Substitutions in a nanobody modelled against a DUF3768 protein

A tyrosine ends the chain of the target, a bacterial DUF3768 domain-containing protein, placing an aromatic ring, a hydroxyl and the terminal carboxylate next to two acidic residues.

Target sequence: MPEVNASKIAALNDQARRTFTGCRTVITLGVQALDDLSGLLDKVRRFDAFTPDNDPYGEHDFGSFIHGGQTIFWKFDYYDLDITMHSPDPSDLTVTARVLTIMLADEY

Starting nanobody (VHH) sequence: QLQLVESGGGLVQAGGSLRLSCTASGSGYDMGWFRQGPGKEREFVALIRSGSGGKYYADSVKGRFTISRDNAKNTLYLQMNSLKSEDTAVYYCAASGPSVYYPYVWGKGTRVTVSS

Backbone model:
């Protein structure tokens, strides 16, 4: 039931994205090579450009922005605690390992 | 192993429309379209997330292209309207697994040529 849990998932994702805590944060080599990495990471933390088209279930799990002429993606993926398969319940922190990936669009 | 097969490319006049298809041999992947124009680097076109279904577009195609997916058929679509000569490229379907360490799977591409 994706609609039932969406607001809970969005709140967890927002907190993790805004603080870089409660998740494993992965920054790809392509993003690390760009100028002004700290400014880029601040854009990730402050991202709020969710729309019904890009975020139809309201989970706040993905976004994009331009940094230094490059399209940057950030995304959450939800794994079980062993990081071998999808989480059984992304709204339950006791069974979920949350991964935030920040990458170039062509690294996706 | 995942395989991607694109179709629907061809020659079209500027202002015209085409629909590209990409059939995947499996499900559960984020999927997208990239393109490589003559003498250019491969660039992002559009993406749809597997779980949330969120759709994202490059600024150059926003409002003209629509990505969609038929989950029952594991088929990704790109509806391209109001085509411009700048849209001429080989279009590639791509899929990404649930892990950031899993390499992209790429199709072989389908050529779109927009004549003036």
């Amino acid at each position: 039931m994706p609609e039932v849990n969406a607001s809970k998932i969005a709140a967890l994702n927002d907190q993790a994205r805004r603080t870089f805590t409660g998740c494993r944060t992965v920054i790809t080599l392509g993003v690390q090579a760009l100028d002004d990495l700290s400014g880029l990471l601040d854009k990730v933390r402050r991202f709020d450009a969710f729309t019904p088209d890009n975020d139809p279930y309201g989970e706040h799990d993905f976004g994009s922005f331009i940094h230094g002429g490059q399209t940057i993606f950030w995304k959450f993926d939800y794994y079980d605690l062993d990081i071998t398969m999808h989480s059984p319940d992304p709204s339950d922190l006791t069974v979920t390992a949350r991964v935030l990936t920040i990458m170039l669009a062509d690294e996706y | 192993q995942l395989q991607l097969v694109e179709s629907g490319g061809g020659l079209v006049q500027a202002g015209g429309s085409l629909r590209l298809s990409c059939t995947a041999s499996g499900s559960g992947y984020d999927m997208g379209w990239f393109r490589q124009g003559p003498g250019k680097e491969r660039e992002f076109v559009a993406l749809i997330r597997s779980g949330s279904g969120g759709k994202y577009y490059a600024d150059s195609v926003k409002g003209r292209f629509t990505i969609s997916r038929d989950n029952a058929k594991n088929t990704l679509y790109l509806q391209m309207n109001s085509l411009k000569s700048e849209d001429t490229a080989v279009y590639y379907c791509a899929a990404s697994g649930p892990s950031v360490y899993y390499p992209y799977v790429w199709g072989k591409g389908t050529r779109v040529t927009v004549s003036s």

All structures and changes in binding were computed, not measured experimentally. Each candidate was built on the baseline, the best design up to that point, and its substitutions were carried forward only if it ranked higher. Numbering is sequential along each chain, and substitutions always refer to the binder.

(1) D30F/Y101W ranked higher than the start and became the baseline. The starting nanobody could not be placed reliably on the target. Here, binder Trp101 lay against target Ile83 and hydrogen-bonded to its backbone, while binder Phe30 found no lasting partner. The tryptophan was thus the likelier contributor, although it was not tested alone.

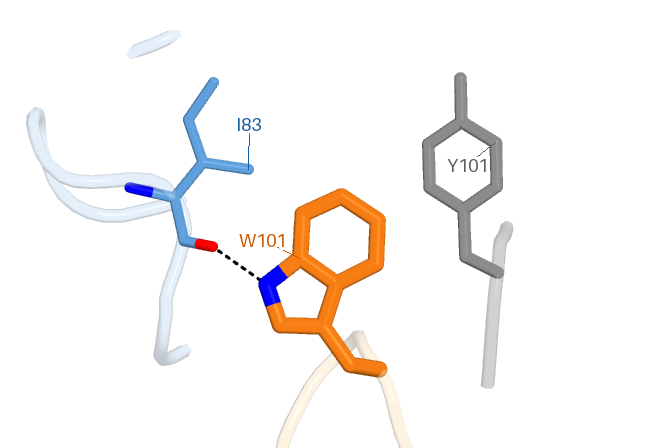
Y101W is shown with the old side chain in gray, the new one in orange and target Ile83 in blue. Throughout, dashed lines are the polar contacts of just the one model drawn; the discussion ignores those that don't recur across predictions.

(2) F30D/V100G/P103G was predicted to boost binding greatly and was carried forward. The nanobody shifted, giving up the contacts of its Val100 with target Tyr79, Ile83 and Thr84. The restored Asp30 packed against and hydrogen-bonded to the target's terminal Tyr108, which also formed a backbone hydrogen bond with the new Gly103. Binder Phe34 and Phe44 reached target Asp106 and Thr71, respectively. The glycines may have given the CDR3 loop the flexibility to adopt this arrangement.

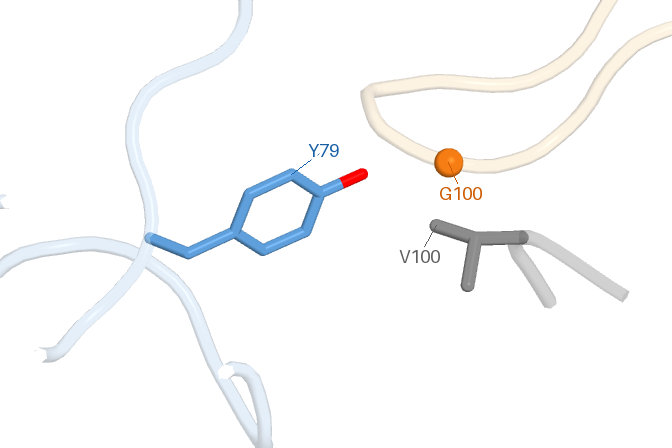
V100G is shown near target Tyr79, with the old binder laid onto the new pose.

(3) S96T/G97E/W101Y ranked far higher and replaced the baseline. Binder Trp101 had been left without a stable contact, whereas the restored tyrosine nestled among target Val26, Thr28, Thr101, Met103 and Tyr108, suggesting that the smaller ring suited this patch. Binder Thr96 kept the serine's packing and hydrogen bond to target Tyr108, which the new Glu97 only grazed. The backbone of binder Pro98 gained hydrogen bonds to target Lys75 and Tyr108, and that of binder Gly100 bonded to the same lysine.

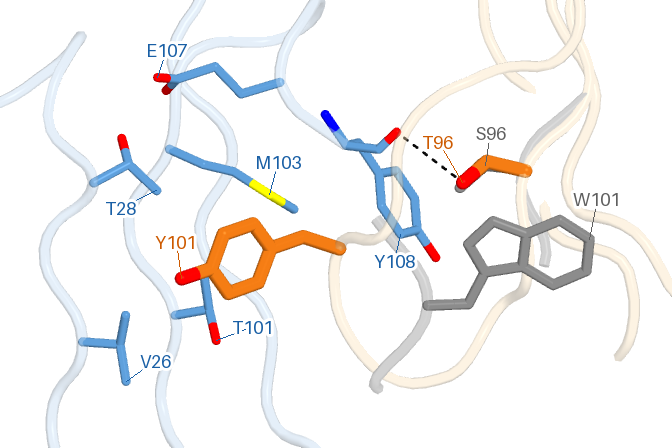
W101Y/S96T is shown with target Val26, Thr28, Thr101, Met103, Glu107 and Tyr108.

(4) L47Y/Y101Q was predicted to diminish binding sharply. Glutamine kept none of the packing of binder Tyr101, and the new Tyr47 retained target Phe62 and Phe73 but lost Tyr108. Binder Asp30 also left that tyrosine, forming a salt bridge with target Lys75 but approaching the like charge of target Asp77.

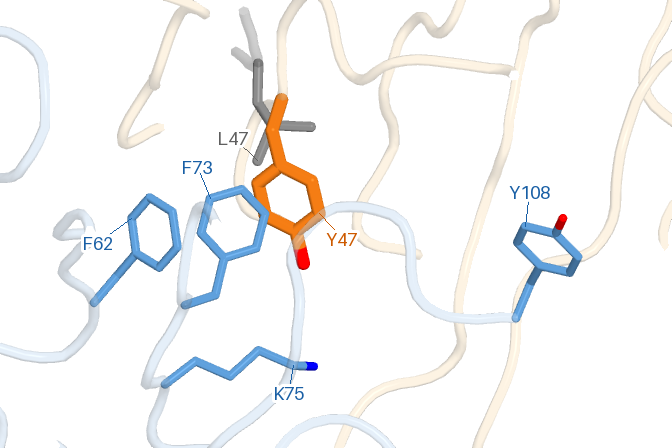
L47Y is shown with target Phe62, Phe73, Lys75 and Tyr108.

(5) G54R/Y102D ranked far lower. No reliable complex emerged, so contacts could not explain the result. Binder Gly54 had skimmed target Asp53, Asn54 and Pro56, where arginine may not fit. Aspartate at binder position 102 may have been repelled by the target's acidic terminus.

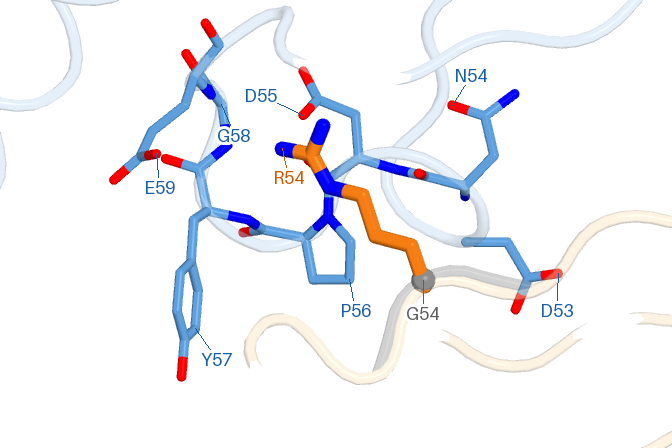
G54R is overlaid on the earlier pose beside target residues Asp53 to Glu59.

(6) Y102F/Y104G was predicted to be very harmful. Binder Tyr104 had covered target Asp106 and Tyr108 and hydrogen-bonded to the backbone of target Ala105, and glycine did neither. The new Phe102 gained packing against target Thr28, Met103 and Glu107, apparently too little to compensate.

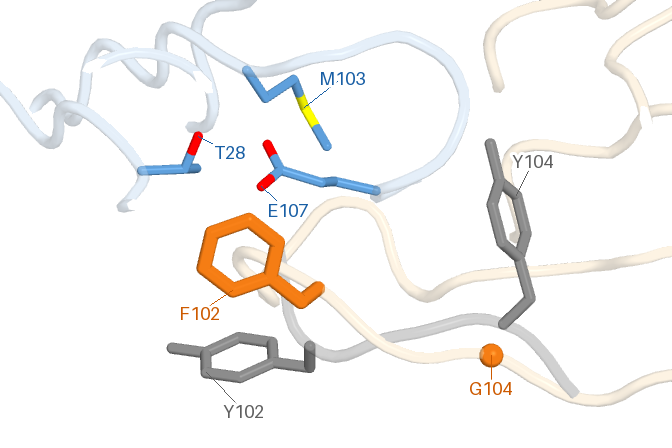
Y102F/Y104G is shown with target Thr28, Met103 and Glu107.

(7) With S52F/S99Y/G100M, predicted binding diminished greatly. Binder Phe52 stayed against target Tyr57, and binder Tyr99 added packing with target Asp77, Tyr79 and His86. Methionine, however, lost the backbone hydrogen bonds that binder Gly100 had made to target Lys75 and Asp77, perhaps because a side chain there hindered the loop's close approach.

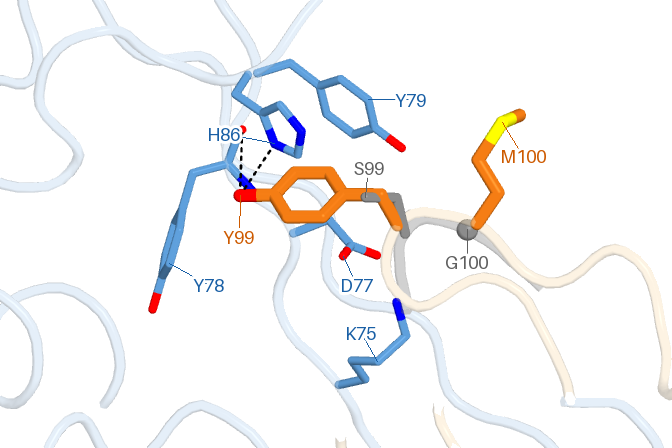
S99Y/G100M is shown with target Lys75, Asp77, Tyr78, Tyr79 and His86.

(8) Y56F/S99K/Y104T ranked far below the baseline. Lacking a hydroxyl, binder Phe56 still packed against target Asn54 and Phe62 but lost the hydrogen bond to the asparagine's backbone. Binder Thr104 bonded to the target's Tyr108 backbone without replacing the lost aromatic packing. Binder Lys99 reached target His86, while the adjacent Gly100 lost its bond to target Lys75.

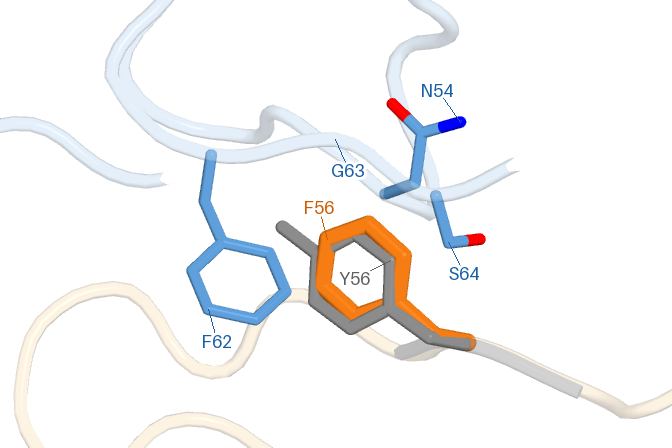
Y56F is shown with target Asn54, Phe62, Gly63 and Ser64.

(9) L47M/S52G/G103T was predicted to be harmful. Methionine kept the leucine's aromatic partners, but binder Gly52 only brushed target Tyr57, against which serine had rested. Binder Thr103 made a backbone hydrogen bond with target Tyr108, yet binder Tyr101 no longer packed against that residue. The salt bridge from binder Lys55 to target Asp53 also broke.

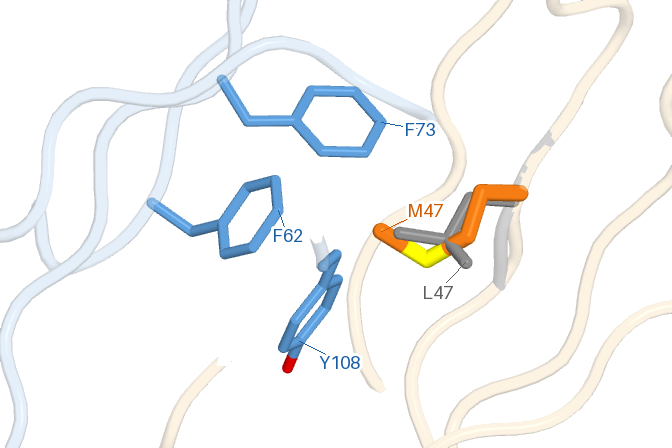
L47M is shown with target Phe62, Phe73 and Tyr108.

(10) For S52Y/G100R, the ranking was much lower. Binder Tyr52 met target Tyr57 as serine had, but arginine lost the glycine's backbone bonds to target Lys75 and Asp77. It found no steady partner despite the acidic surface, again suggesting that backbone fit mattered at this position.

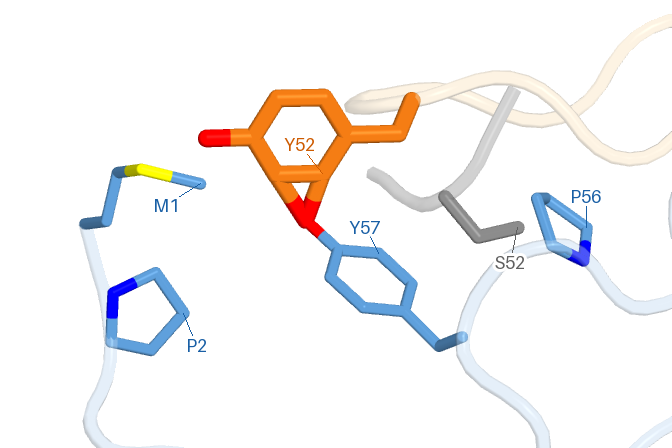
S52Y is shown with target Met1, Pro2, Pro56 and Tyr57.

(11) R49M/G100H/Y101T was predicted to diminish binding severely. Methionine preserved the packing of binder Arg49 against target Phe62 but could not replace its salt bridge to target Asp61. Binder His100 engaged target Tyr108 instead of Lys75 and Asp77, and the small threonine at binder position 101 lost touch with the patch that tyrosine had covered.

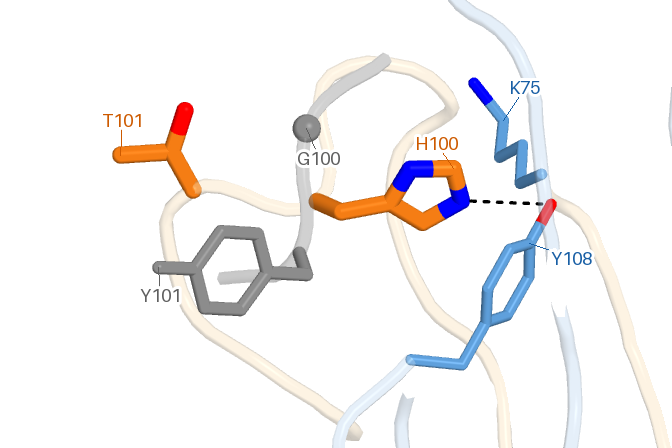
G100H/Y101T is shown with target Lys75 and Tyr108.

(12) Y56A/S99R ranked lower. Alanine touched target Phe62 and Phe73 but lost the hydrogen bond to target Asn54. The new Arg99 lay along target Asp77, Tyr79, Met85 and His86. These contacts may have been outweighed as binder Gly51 and Ser52 released target Tyr57 and binder Arg49 neared the positive target Lys75.

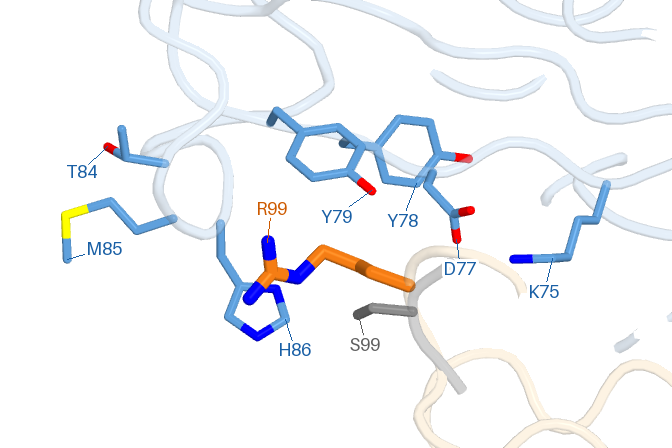
S99R is shown with target residues including Asp77, Tyr79, Met85 and His86.

(13) D30L/P98K/Y104W was predicted to be strongly harmful. Binder Trp104 reproduced the tyrosine's contacts, making the other substitutions likelier causes. Leucine could not form the hydrogen bond from binder Asp30 to target Tyr108. Lysine lost the backbone bonds of binder Pro98 to target Lys75 and Tyr108, which the rigid proline may have held in position.

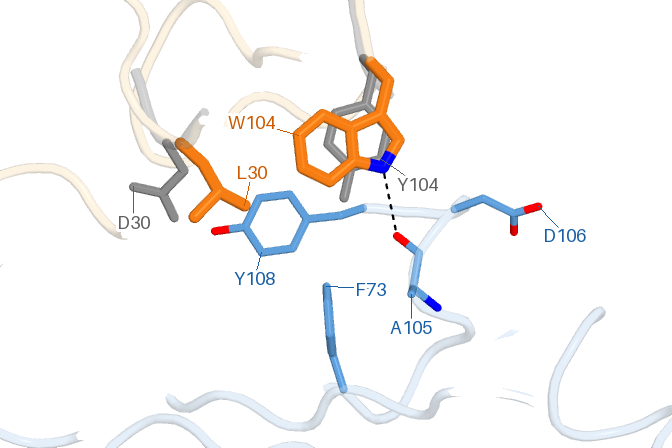
D30L/Y104W is shown with target Phe73, Ala105, Asp106 and Tyr108.

(14) The L47Y/T96A/G103S candidate ranked far lower. Alanine lacked the hydroxyl of binder Thr96 and lost its bond to the target's Tyr108 backbone, although binder Ser103 formed a backbone bond there. Binder Tyr47 kept the leucine's partners, while binder Lys55 lost its salt bridge and binder Asp59 left target Ile66. These changes only partly explained so large a drop.

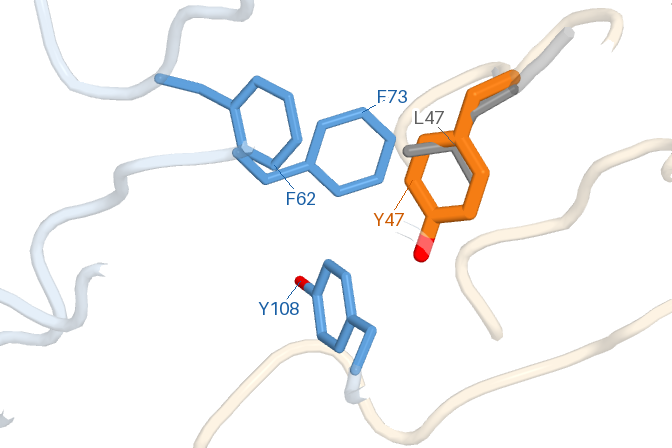
L47Y is shown with target Phe62, Phe73 and Tyr108.

(15) R49G/Y101S/Y102S was predicted to diminish binding greatly. The candidate had no dependable placement from which to read contacts. Removing both the charge of binder Arg49, which had paired with target Asp61, and the well-packed ring of binder Tyr101 was a plausible cause.

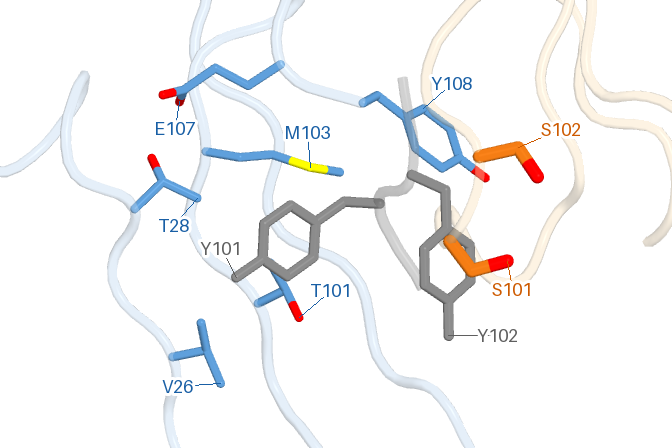
Y101S/Y102S is overlaid on the earlier pose with target Val26, Thr28, Thr101, Met103, Glu107 and Tyr108.

(16) D30E/Y56R/P98D ranked far below the baseline. Its position on the target was uncertain. Each replaced residue had made hydrogen bonds, among them those to target Tyr108, Asn54 and Lys75, but no single substitution could be held responsible.

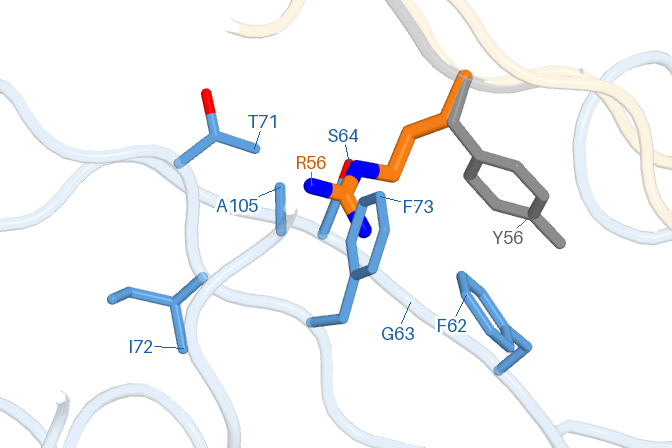
Y56R is overlaid on the earlier pose with target residues including Phe62, Ser64 and Phe73.

The best design overall was candidate 3, which differed from the start by S96T/G97E/V100G/P103G. It ranked far higher than the start and had a confidently predicted interface.

Final sequence: QLQLVESGGGLVQAGGSLRLSCTASGSGYDMGWFRQGPGKEREFVALIRSGSGGKYYADSVKGRFTISRDNAKNTLYLQMNSLKSEDTAVYYCAATEPSGYYGYVWGKGTRVTVSS

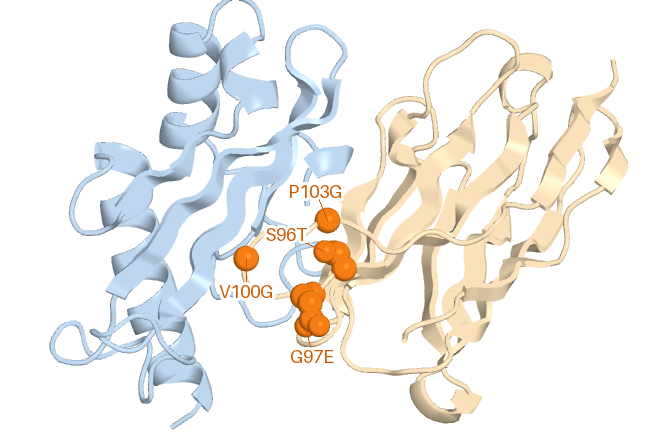
The final complex is shown with the target in pale blue, the binder in pale orange and side chains that differ from the start as orange spheres.

The predictions favored a binder that surrounded target Tyr108, with hydrogen-bonding side chains at binder Asp30 and Thr96 and aromatic rings at binder Tyr101 and Tyr104. They also favored a loop with proline at position 98 and glycines at 100 and 103, whose backbone could reach target Lys75 and Asp77. Around target Phe62, the preferred binder residues were an aliphatic Leu47, a positive Arg49 and a hydroxyl-bearing Tyr56. Binder Phe34 and Phe44 added packing near target Ala105, while binder Ser52 and Lys55 held target Tyr57 and Asp53.

Because substitutions were made in groups, these preferences remain inferences. The predictions disfavored candidates that put small residues in place of the interface tyrosines, removed the charge at binder position 49 or added side chains to the loop glycines. Larger residues at binder position 99 reached target His86, but each such candidate lost established contacts and ranked lower.